# Shaping a nanobody against a YwqK family antitoxin

The target is a YwqK family antitoxin from a Planctomycetota toxin-antitoxin system, possibly a single domain of it. The site is built mostly from beta strands and neighboring loops, with a mix of aromatic, aliphatic and polar side chains.

Target sequence: MDAKWLDRDRIDTEIRTVDFSTLIYDHDFGIYCCHGEPFTGVSCGRHADGKLQSIVHHAEGQITGVSVAWYPNGQIKHYSEMHSDTLHGLHMEWANDGTKSTEQRYRRGELLTA

Starting nanobody: QVQLQESGGGLVQAGGSLRLSCAVSGSILDLYDVGWYRQAPGKQREFVASITSAGITTYRDSVKGRFTISRDNAKNTVYLQMNSLKPEDTAVYYCNARPVPGVLPRDMGGYWGQGTQVTVSS

Computed backbone of the complex, before any changes:
């Protein structure tokens, strides 16, 4: 995992996003759209204080790339690598005190075991 | 573990009404967009209605004006009120909950219930 994802304020400064609530889910095709087109880009959610709650990467309306969330205190909550709406790569979870609780790898949605 | 349980299906005459419920356990409903889907024998599953965590509703054209989706966050339940039922509404109805940003994205396709049968007789 790239260490930049631990720094929520840096991510908010460096990555241009659209608010996730502005995306429209097309239930027939199972994709997120912006202005009637499949969305490619980064969406975000925000806590009540305006700080990033999450970011989600999209490609052609599907969740593909990095998905990250942070607790209200700024501690990273989860990190997931996604391809076509499915876990593909690293998945990590933390408690709000910074204790890592989960580190797993997925391939096409299936948990890889040692 | 998030689990969905549908209820409220049954047999009803054309023109009648049913109210389906989708109860969510293992998490709070506020974190999810919820949709109702249906599948008749030999057909593909189709979208019926959805409600976002913010309360924004969307309906399949063929049910607009007859069906109403609602959410009760205090009861952790989403409802589908189905009025003026027609034989073509006969199907197994499923609810699906997709997490909003900030929820653990273990399954971005979301969670599905086991379904409830709705049968509309002429």
């Amino acid at each position: 995992m790239d260490a930049k994802w631990l720094d929520r304020d840096r991510i908010d400064t460096e990555i241009r996003t659209v608010d996730f609530s502005t995306l429209i889910y097309d239930h027939d095709f199972g994709i997120y759209c912006c202005h009637g087109e499949p969305f490619t880009g980064v969406s975000c959610g925000r806590h009540a204080d305006g700080k990033l709650q999450s970011i989600v990467h999209h490609a052609e309306g599907q969740i593909t790339g990095v998905s990250v969330a942070w607790y209200p205190n700024g501690q990273i909550k989860h990190y997931s690598e996604m391809h076509s709406d499915t876990l593909h790569g690293l998945h990590m979870e933390w408690a709000n005190d910074g204790t890592k609780s989960t580190e797993q790898r997925y391939r096409r949605g299936e948990l890889l075991t040692a | 573990q998030v689990q969905l349980q549908e209820s409220g299906g049954g047999l009803v005459q054309a023109g009648g009404s049913l109210r389906l419920s989708c109860a969510v356990s293992g998490s709070i409903l506020d974190l999810y967009d919820v949709g109702w889907y249906r599948q008749a024998p030999g057909k593909q599953r189709e979208f019926v209605a959805s409600i976002t965590s913010a309360g924004i509703t969307t309906y399949r054209d063929s049910v607009k004006g007859r069906f109403t989706i609602s959410r009760d966050n205090a009861k952790n339940t989403v409802y589908l009120q189905m009025n003026s039922l027609k034989p073509e509404d006969t199907a197994v109805y499923y609810c699906n909950a997709r997490p909003v940003p900030g929820v653990l994205p273990r399954d971005m396709g979301g969670y599905w219930g086991q379904g409830t049968q709705v049968t509309v007789s002429s």

Both chains are numbered sequentially, without an antibody numbering scheme. Every structure and outcome here comes from computation, not from an assay. Each round makes substitutions in the incumbent, the best design so far, and is judged against it. The starting nanobody has no reliably predicted pose.

## CDR3 and CDR2

Round 1. If the binder takes on R106S, its predicted engagement with the target is impaired. The substitution removes a long, positive CDR3 side chain, but neither version docks convincingly, so contacts cannot explain the drop.

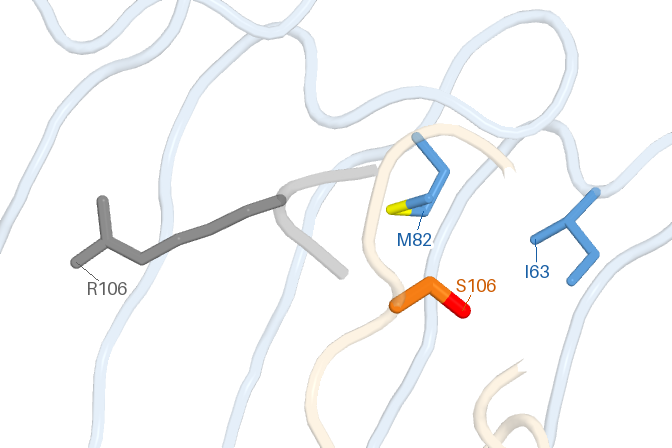
R106S near target Ile63 and Met82, with the old side chain gray, the new one orange and target residues blue. Only one of the repeated predictions is pictured each time, with dashes for its possible hydrogen bonds; the discussion ignores those that don't recur across predictions.

Round 2. S50T/R98Y is worth a look, because it impairs modelled binding. It adds a methyl group in CDR2 and trades a CDR3 charge for an aromatic ring. With the pose still uncertain, the cause is unknown.

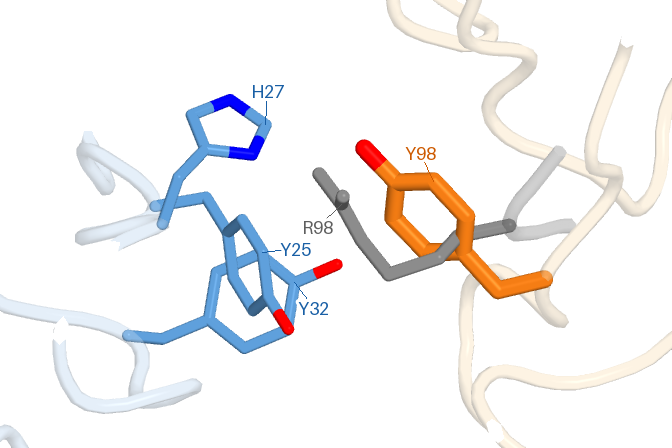
R98Y with target Tyr25, His27 and Tyr32.

Round 3. Introducing S50G/G102V/V103T/P105V lowers predicted affinity. Removing a glycine and a proline could change how CDR3 bends, but there is again no dependable pose to interpret.

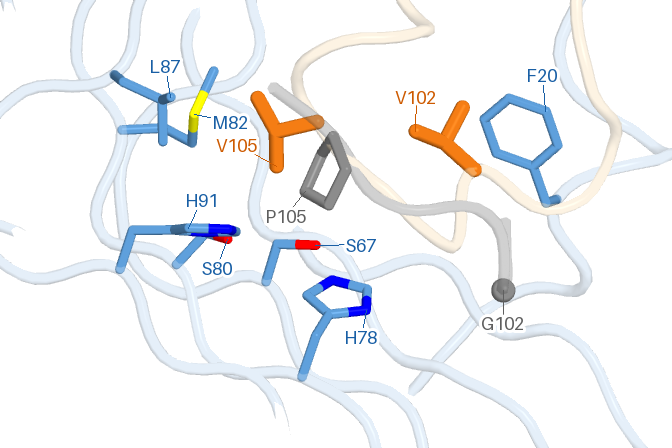
P105V and G102V among target residues including Phe20, His78, Ser80 and Met82.

Round 4. With G102Q, engagement is likely to be enhanced. A credible pose appears, in which the binder's Gln102 rests against target Gln53 and hydrogen bonds to it. Glutamine offers an amide and a short carbon chain where glycine has no side chain, which plausibly helps anchor the loop on this strand. This design becomes the incumbent.

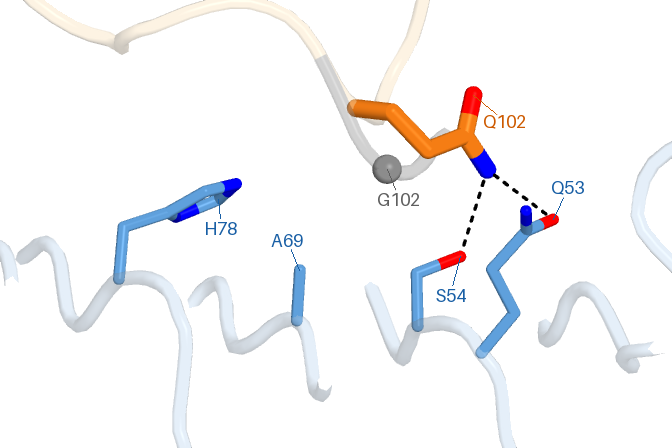
G102Q with target Gln53, Ser54, Ala69 and His78.

Round 5. V103L impairs predicted binding. The binder's Val103 only grazes target His78, yet with the longer leucine the pose becomes uncertain again. So light a contact does not explain the loss.

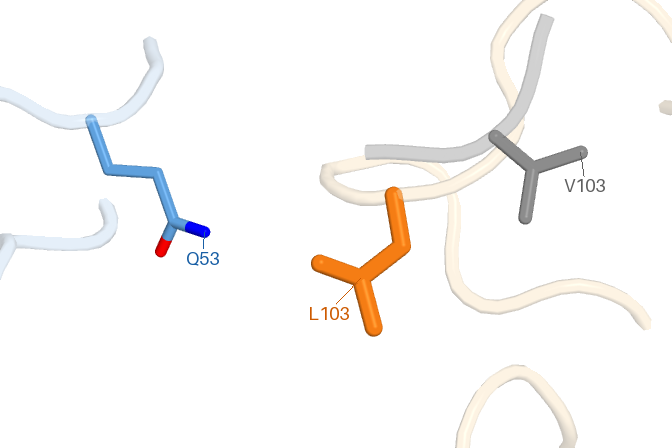
V103L beside target Gln53.

## The loop around target Asp85

Round 6. Introducing G109R raises predicted affinity. The binder's Gly109 has no consistent contact, and arginine just brushes target Asp85 and Thr86. The clearer gains are nearby: binder Arg106 settles against target Leu87, and binder Met108 forms a backbone-to-backbone hydrogen bond with target Asp85. The benefit may therefore come from repositioning the loop. G109R is carried forward.

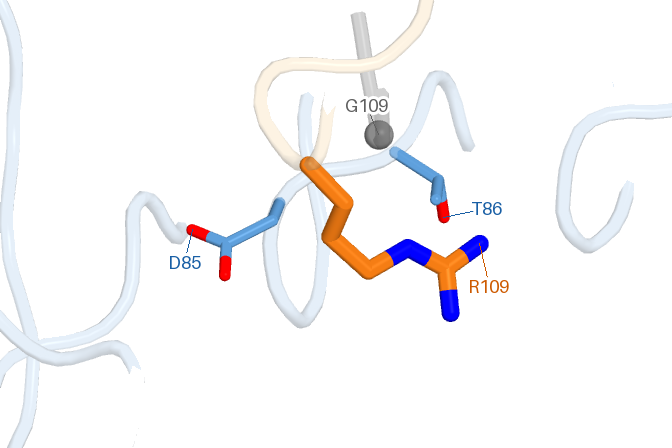
G109R with target Asp85 and Thr86.

Round 7. If the binder takes on V103L/R106S/D107S/R109A, its engagement is expected to improve. Binder position 106 gives up packing on target Leu87 and a salt bridge to target Glu93, leaving light contacts with target Met82, Asp85 and Leu87. Binder Leu103 skims target Gln53 and His78, Ser107 skims target Asp85, and Ala109 has no lasting contact.

Meanwhile, the binder's Gln102 gains a backbone hydrogen bond to target Gln53 and packs against target Ser54. Smaller side chains may let CDR3 seat better, though no single substitution can claim the credit. All four enter the incumbent, including two that fared worse alone in earlier backgrounds.

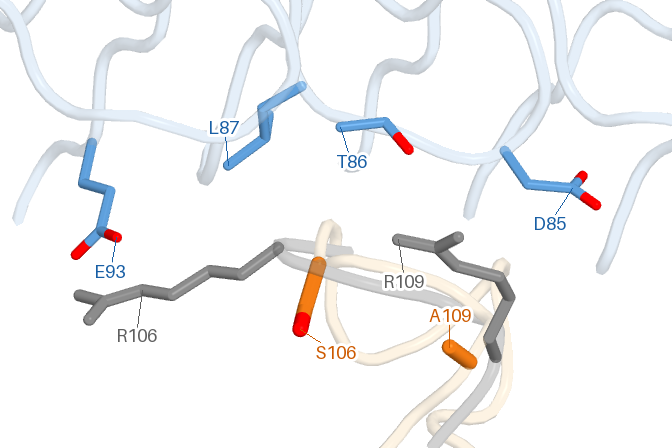
R106S and R109A with target Asp85, Thr86, Leu87 and Glu93.

## The patch around target Phe20 and its surroundings

Round 8. P101M/Q102L sharply impairs modelled binding, and the pose is no longer reliable. In the incumbent, binder Pro101 nestles against target Phe20, Tyr32, Val56 and Ile63. Binder Gln102 lies on target Phe20, Cys44, Ser54 and Val56 while bonding to Gln53. Both replacements are hydrophobic, so greasiness alone seems insufficient. Proline's rigid ring, glutamine's polarity or both may matter.

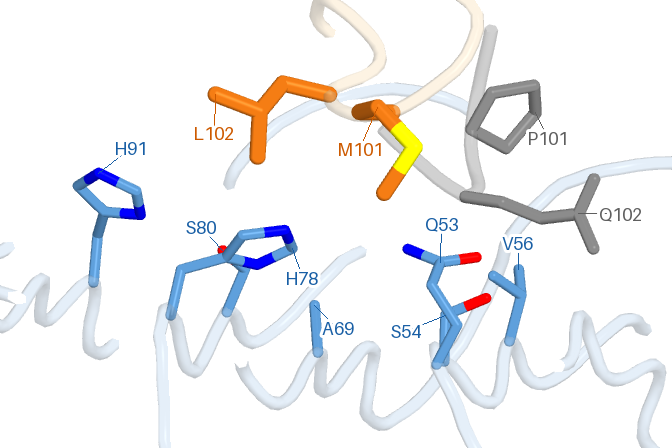
Q102L and P101M laid onto the earlier pose, near target Gln53, Ser54, Val56 and His78.

Round 9. Introducing D30S lowers predicted affinity. This CDR1 position makes no regular contact with either side chain, yet binder Gln102 loses its backbone hydrogen bond to target Gln53. The effect appears indirect, and the contacts do not reveal its route.

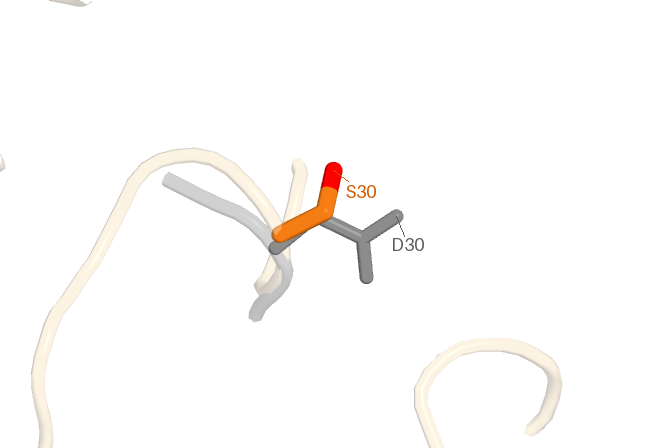
D30S, with no target residue close enough to draw.

Round 10. With T52S/S106R/S107D/M108R, engagement is likely to be greatly impaired. Binder Arg106 recovers the salt bridge to target Glu93. However, Arg108 loses methionine's packing on target Ile63 and Asp85, along with the backbone bond to Asp85. Binder Asp107 drifts out of contact, position 52 stays uninvolved, and the bond between binder Gln102 and target Gln53 disappears. The salt bridge apparently cannot pay for these losses.

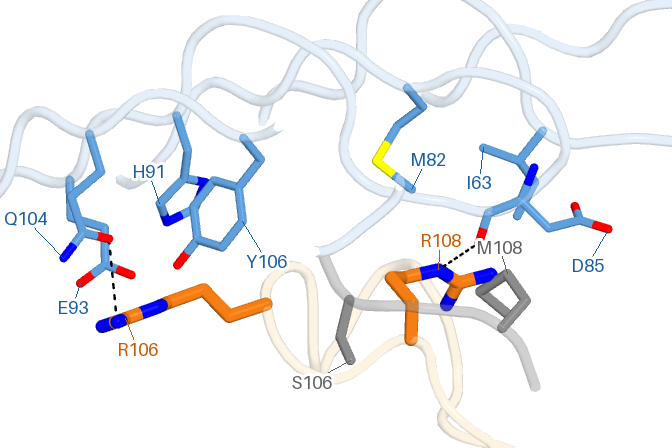
M108R and S106R near target Ile63, Met82, Asp85 and Glu93.

Round 11. R98I/Q102V deserves a look because it severely weakens predicted binding, leaving no trustworthy pose. The incumbent's Arg98 hydrogen bonds to target Tyr25 and Tyr32 and lies against Tyr25, a natural role for a long side chain with a flat, bond-donating tip. Isoleucine cannot make those bonds, and valine lacks the reach and amide of binder Gln102. Either loss could be responsible.

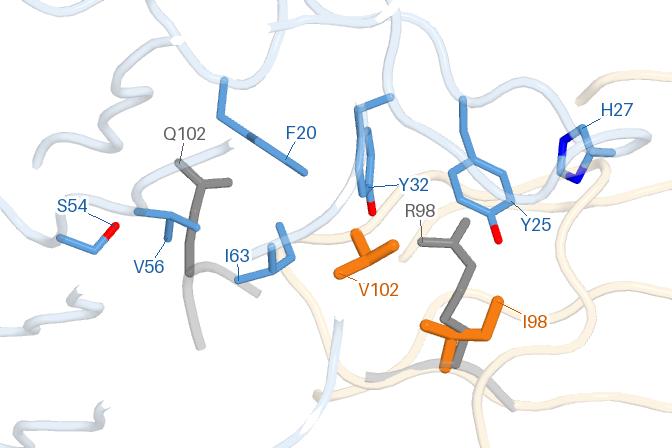
Q102V and R98I laid onto the earlier pose, near target Phe20, Tyr25, Tyr32 and Ser54.

Round 12. Introducing S50R/R98N/V100A/S107R greatly lowers predicted affinity, and the pose becomes uncertain. Binder Ser50, which hydrogen bonds to target His27, turns into a much larger residue, while asparagine is probably too short to stand in for Arg98. Binder Val100 and Ser107 have only glancing contacts to lose, with target Phe20 and Asp85 respectively. That makes the first two substitutions the likelier causes.

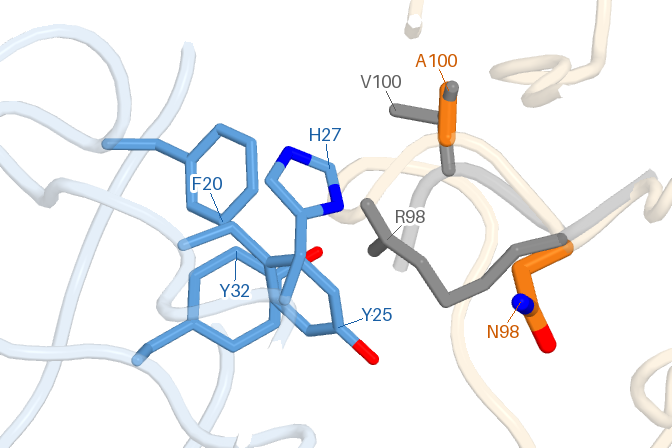
R98N and V100A laid onto the earlier pose, with target Phe20, Tyr25, His27 and Tyr32.

## From target Ile63 to Leu87

Round 13. If the binder takes on S106L, its modelled engagement is impaired. Leucine packs on target Ile63 and Met82, which serine does not, and binder Pro105 gains contact with target Glu93. But binder Pro101 leaves target Val56, Met108 leaves target Ile63, and Gln102 loses its backbone bond to target Gln53. The extra bulk seems to win local packing by unsettling the rest of CDR3.

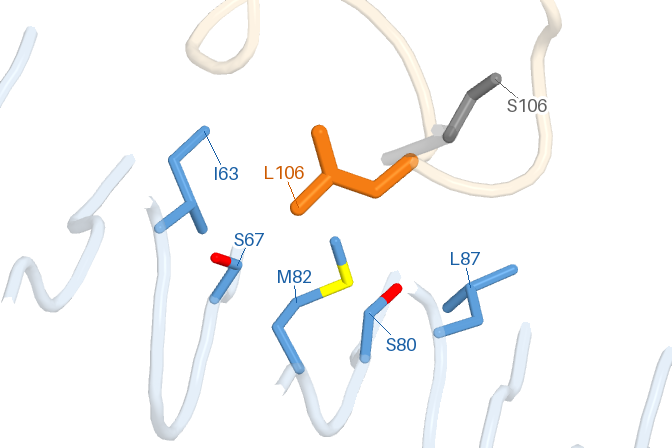
S106L with target Ile63, Ser67, Ser80, Met82 and Leu87.

Round 14. S106H impairs predicted binding. Histidine rests on target His91, replacing serine's light contacts with target Met82, Asp85 and Leu87. No loss elsewhere explains the result, but together with leucine it suggests that this loop arrangement prefers a small residue here.

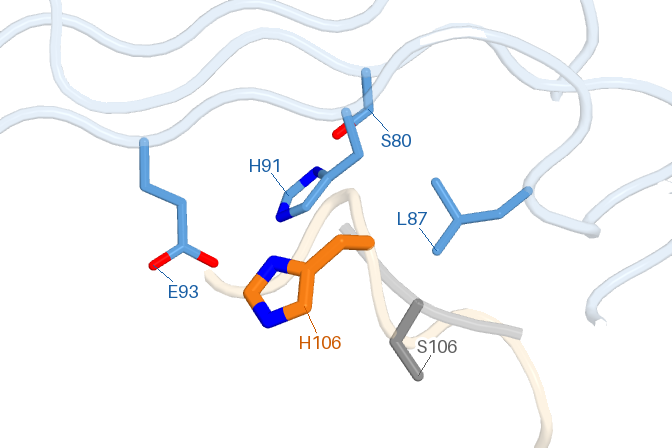
S106H with target Ser80, Leu87, His91 and Glu93.

Round 15. Introducing P101Y/S107D sharply lowers predicted affinity, with no convincing pose remaining. Tyrosine may be too large for the spot that binder Pro101 fills among target Phe20, Tyr32, Val56 and Ile63. Aspartate also puts a negative charge where binder Ser107 brushes target Asp85. The two effects cannot be separated.

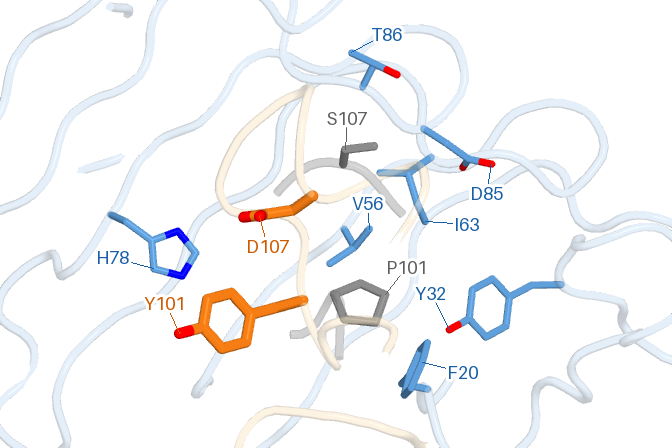
P101Y and S107D laid onto the earlier pose, near target Phe20, Tyr32, Val56, Ile63 and Asp85.

Round 16. With V100I/M108Q, engagement is likely to be enhanced. Neither new side chain does much directly. Binder Ile100 loses valine's faint contact with target Phe20, and Gln108 only grazes target Asp85 and Thr86, giving up methionine's packing and backbone bond.

Their neighbors gain instead. Binder Pro105 packs on target Met82, Ser106 forms a backbone-to-backbone hydrogen bond with target Leu87, and Ser107 lies against the target's Tyr106. The pair seems to let this stretch settle differently, and both join the incumbent.

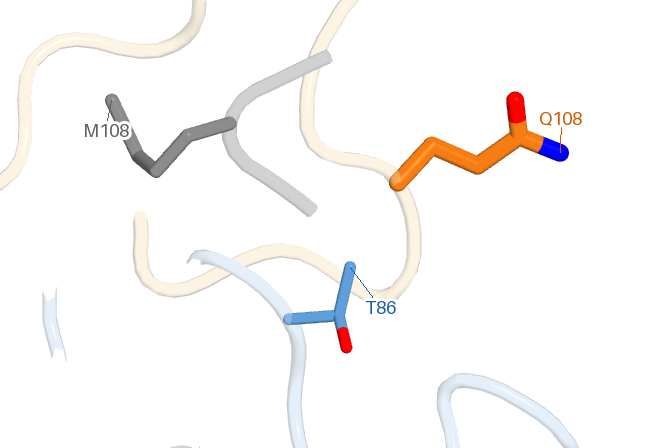
M108Q beside target Thr86.

Round 17. S107K/Q108Y is worth a look, because it greatly impairs modelled binding. Binder Lys107 keeps contact with the target's Tyr106 and trades the target's Gly109 for Leu87, while binder Tyr108 makes only glancing contacts. Binder Pro105 comes off target Met82, and Gln102 loses its backbone bond to target Gln53. The larger side chains may be levering the loop out of place.

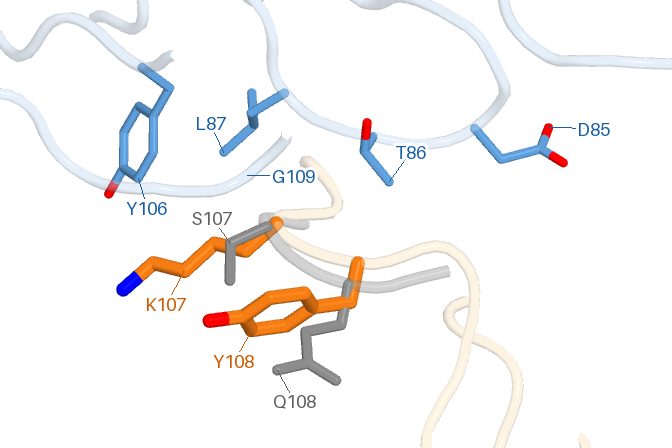
S107K and Q108Y with target Asp85, Thr86, Leu87, Tyr106 and Gly109.

## The strand carrying target Gln53

Round 18. Introducing Q102Y lowers predicted affinity. Tyrosine still packs on target Phe20, but the other roles swap: the backbone hydrogen bond moves from target Gln53 to Ser54, and the packing from Ser54 to Gln53. Binder Pro105 also loses target Met82. The ring fits, but seemingly holds CDR3 less favorably than glutamine does.

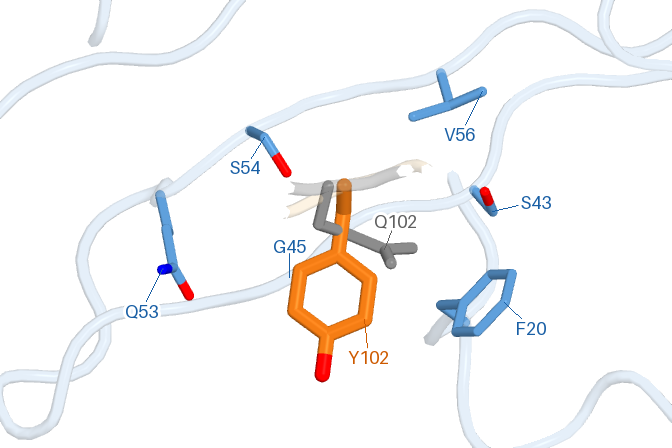
Q102Y with target residues including Phe20, Gln53, Ser54 and Val56.

Round 19. If the binder takes on Q102G/S106R/S107D/Q108R, its predicted engagement is greatly impaired. The pose shifts, and binder Gly102 trades glutamine's contacts for a backbone bond to target His78. Binder Arg106 packs on target His91, forms the salt bridge to target Glu93, and hydrogen bonds to the target's Gln104 and Tyr106. Binder Tyr37 and Leu103 pick up target His27 and Gln53 respectively.

Against this, binder Asp107 and Arg108 make no stable contact, Pro105 leaves target Met82, and the backbone pairing with target Leu87 is gone. The new contacts apparently cannot replace the incumbent's fit.

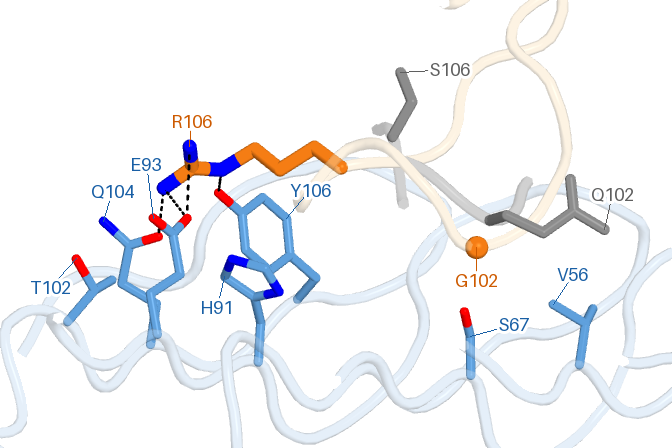
Q102G and S106R near target Val56, His91, Glu93, Gln104 and Tyr106.

## The whole interface

The best design is the incumbent from round 16, which carries V100I/G102Q/V103L/R106S/D107S/M108Q/G109A relative to the start. Its predicted binding is far better, and its interface is modelled with confidence.

Final nanobody: QVQLQESGGGLVQAGGSLRLSCAVSGSILDLYDVGWYRQAPGKQREFVASITSAGITTYRDSVKGRFTISRDNAKNTVYLQMNSLKPEDTAVYYCNARPIPQLLPSSQAGYWGQGTQVTVSS

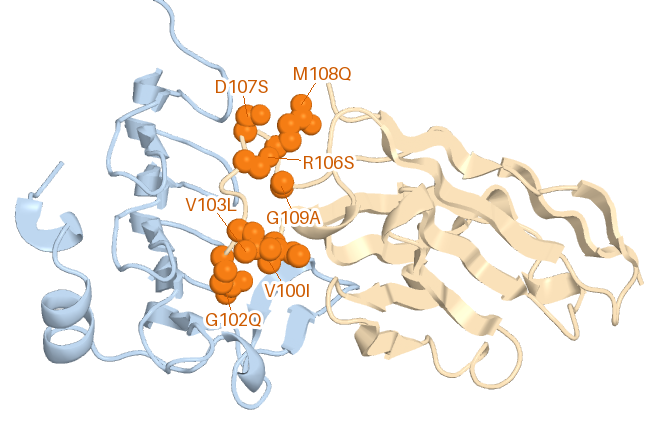
The final complex, with the target pale blue, the binder pale orange and side chains that differ from the start as orange spheres.

The predictions favor an interface carried mainly by CDR3. Compact Pro101 covers target Phe20, Tyr32, Val56 and Ile63, and Pro105 covers target His78, Ser80 and Met82. Long, polar Gln102 packs on target Phe20 and Ser54 and makes a backbone bond to Gln53. Arg98 donates hydrogen bonds to target Tyr25 and Tyr32, while the binder's small Ser50 and aromatic framework residue Phe47 meet target His27. Of these, only position 102 is tested alone, and glutamine beats both glycine and tyrosine.

Further along CDR3, the predictions favor small residues once the loop is seated: Ser106 pairs its backbone with target Leu87, and Ser107 tucks against the target's Tyr106 and Gly109. They argue against bulk at binder position 106, against combinations that put large or charged residues at 107 and 108, and against chasing the salt bridge to target Glu93. Above all, they disfavor new contacts that come at the cost of the binder's hold on the patch around target Phe20 and the strand carrying Gln53.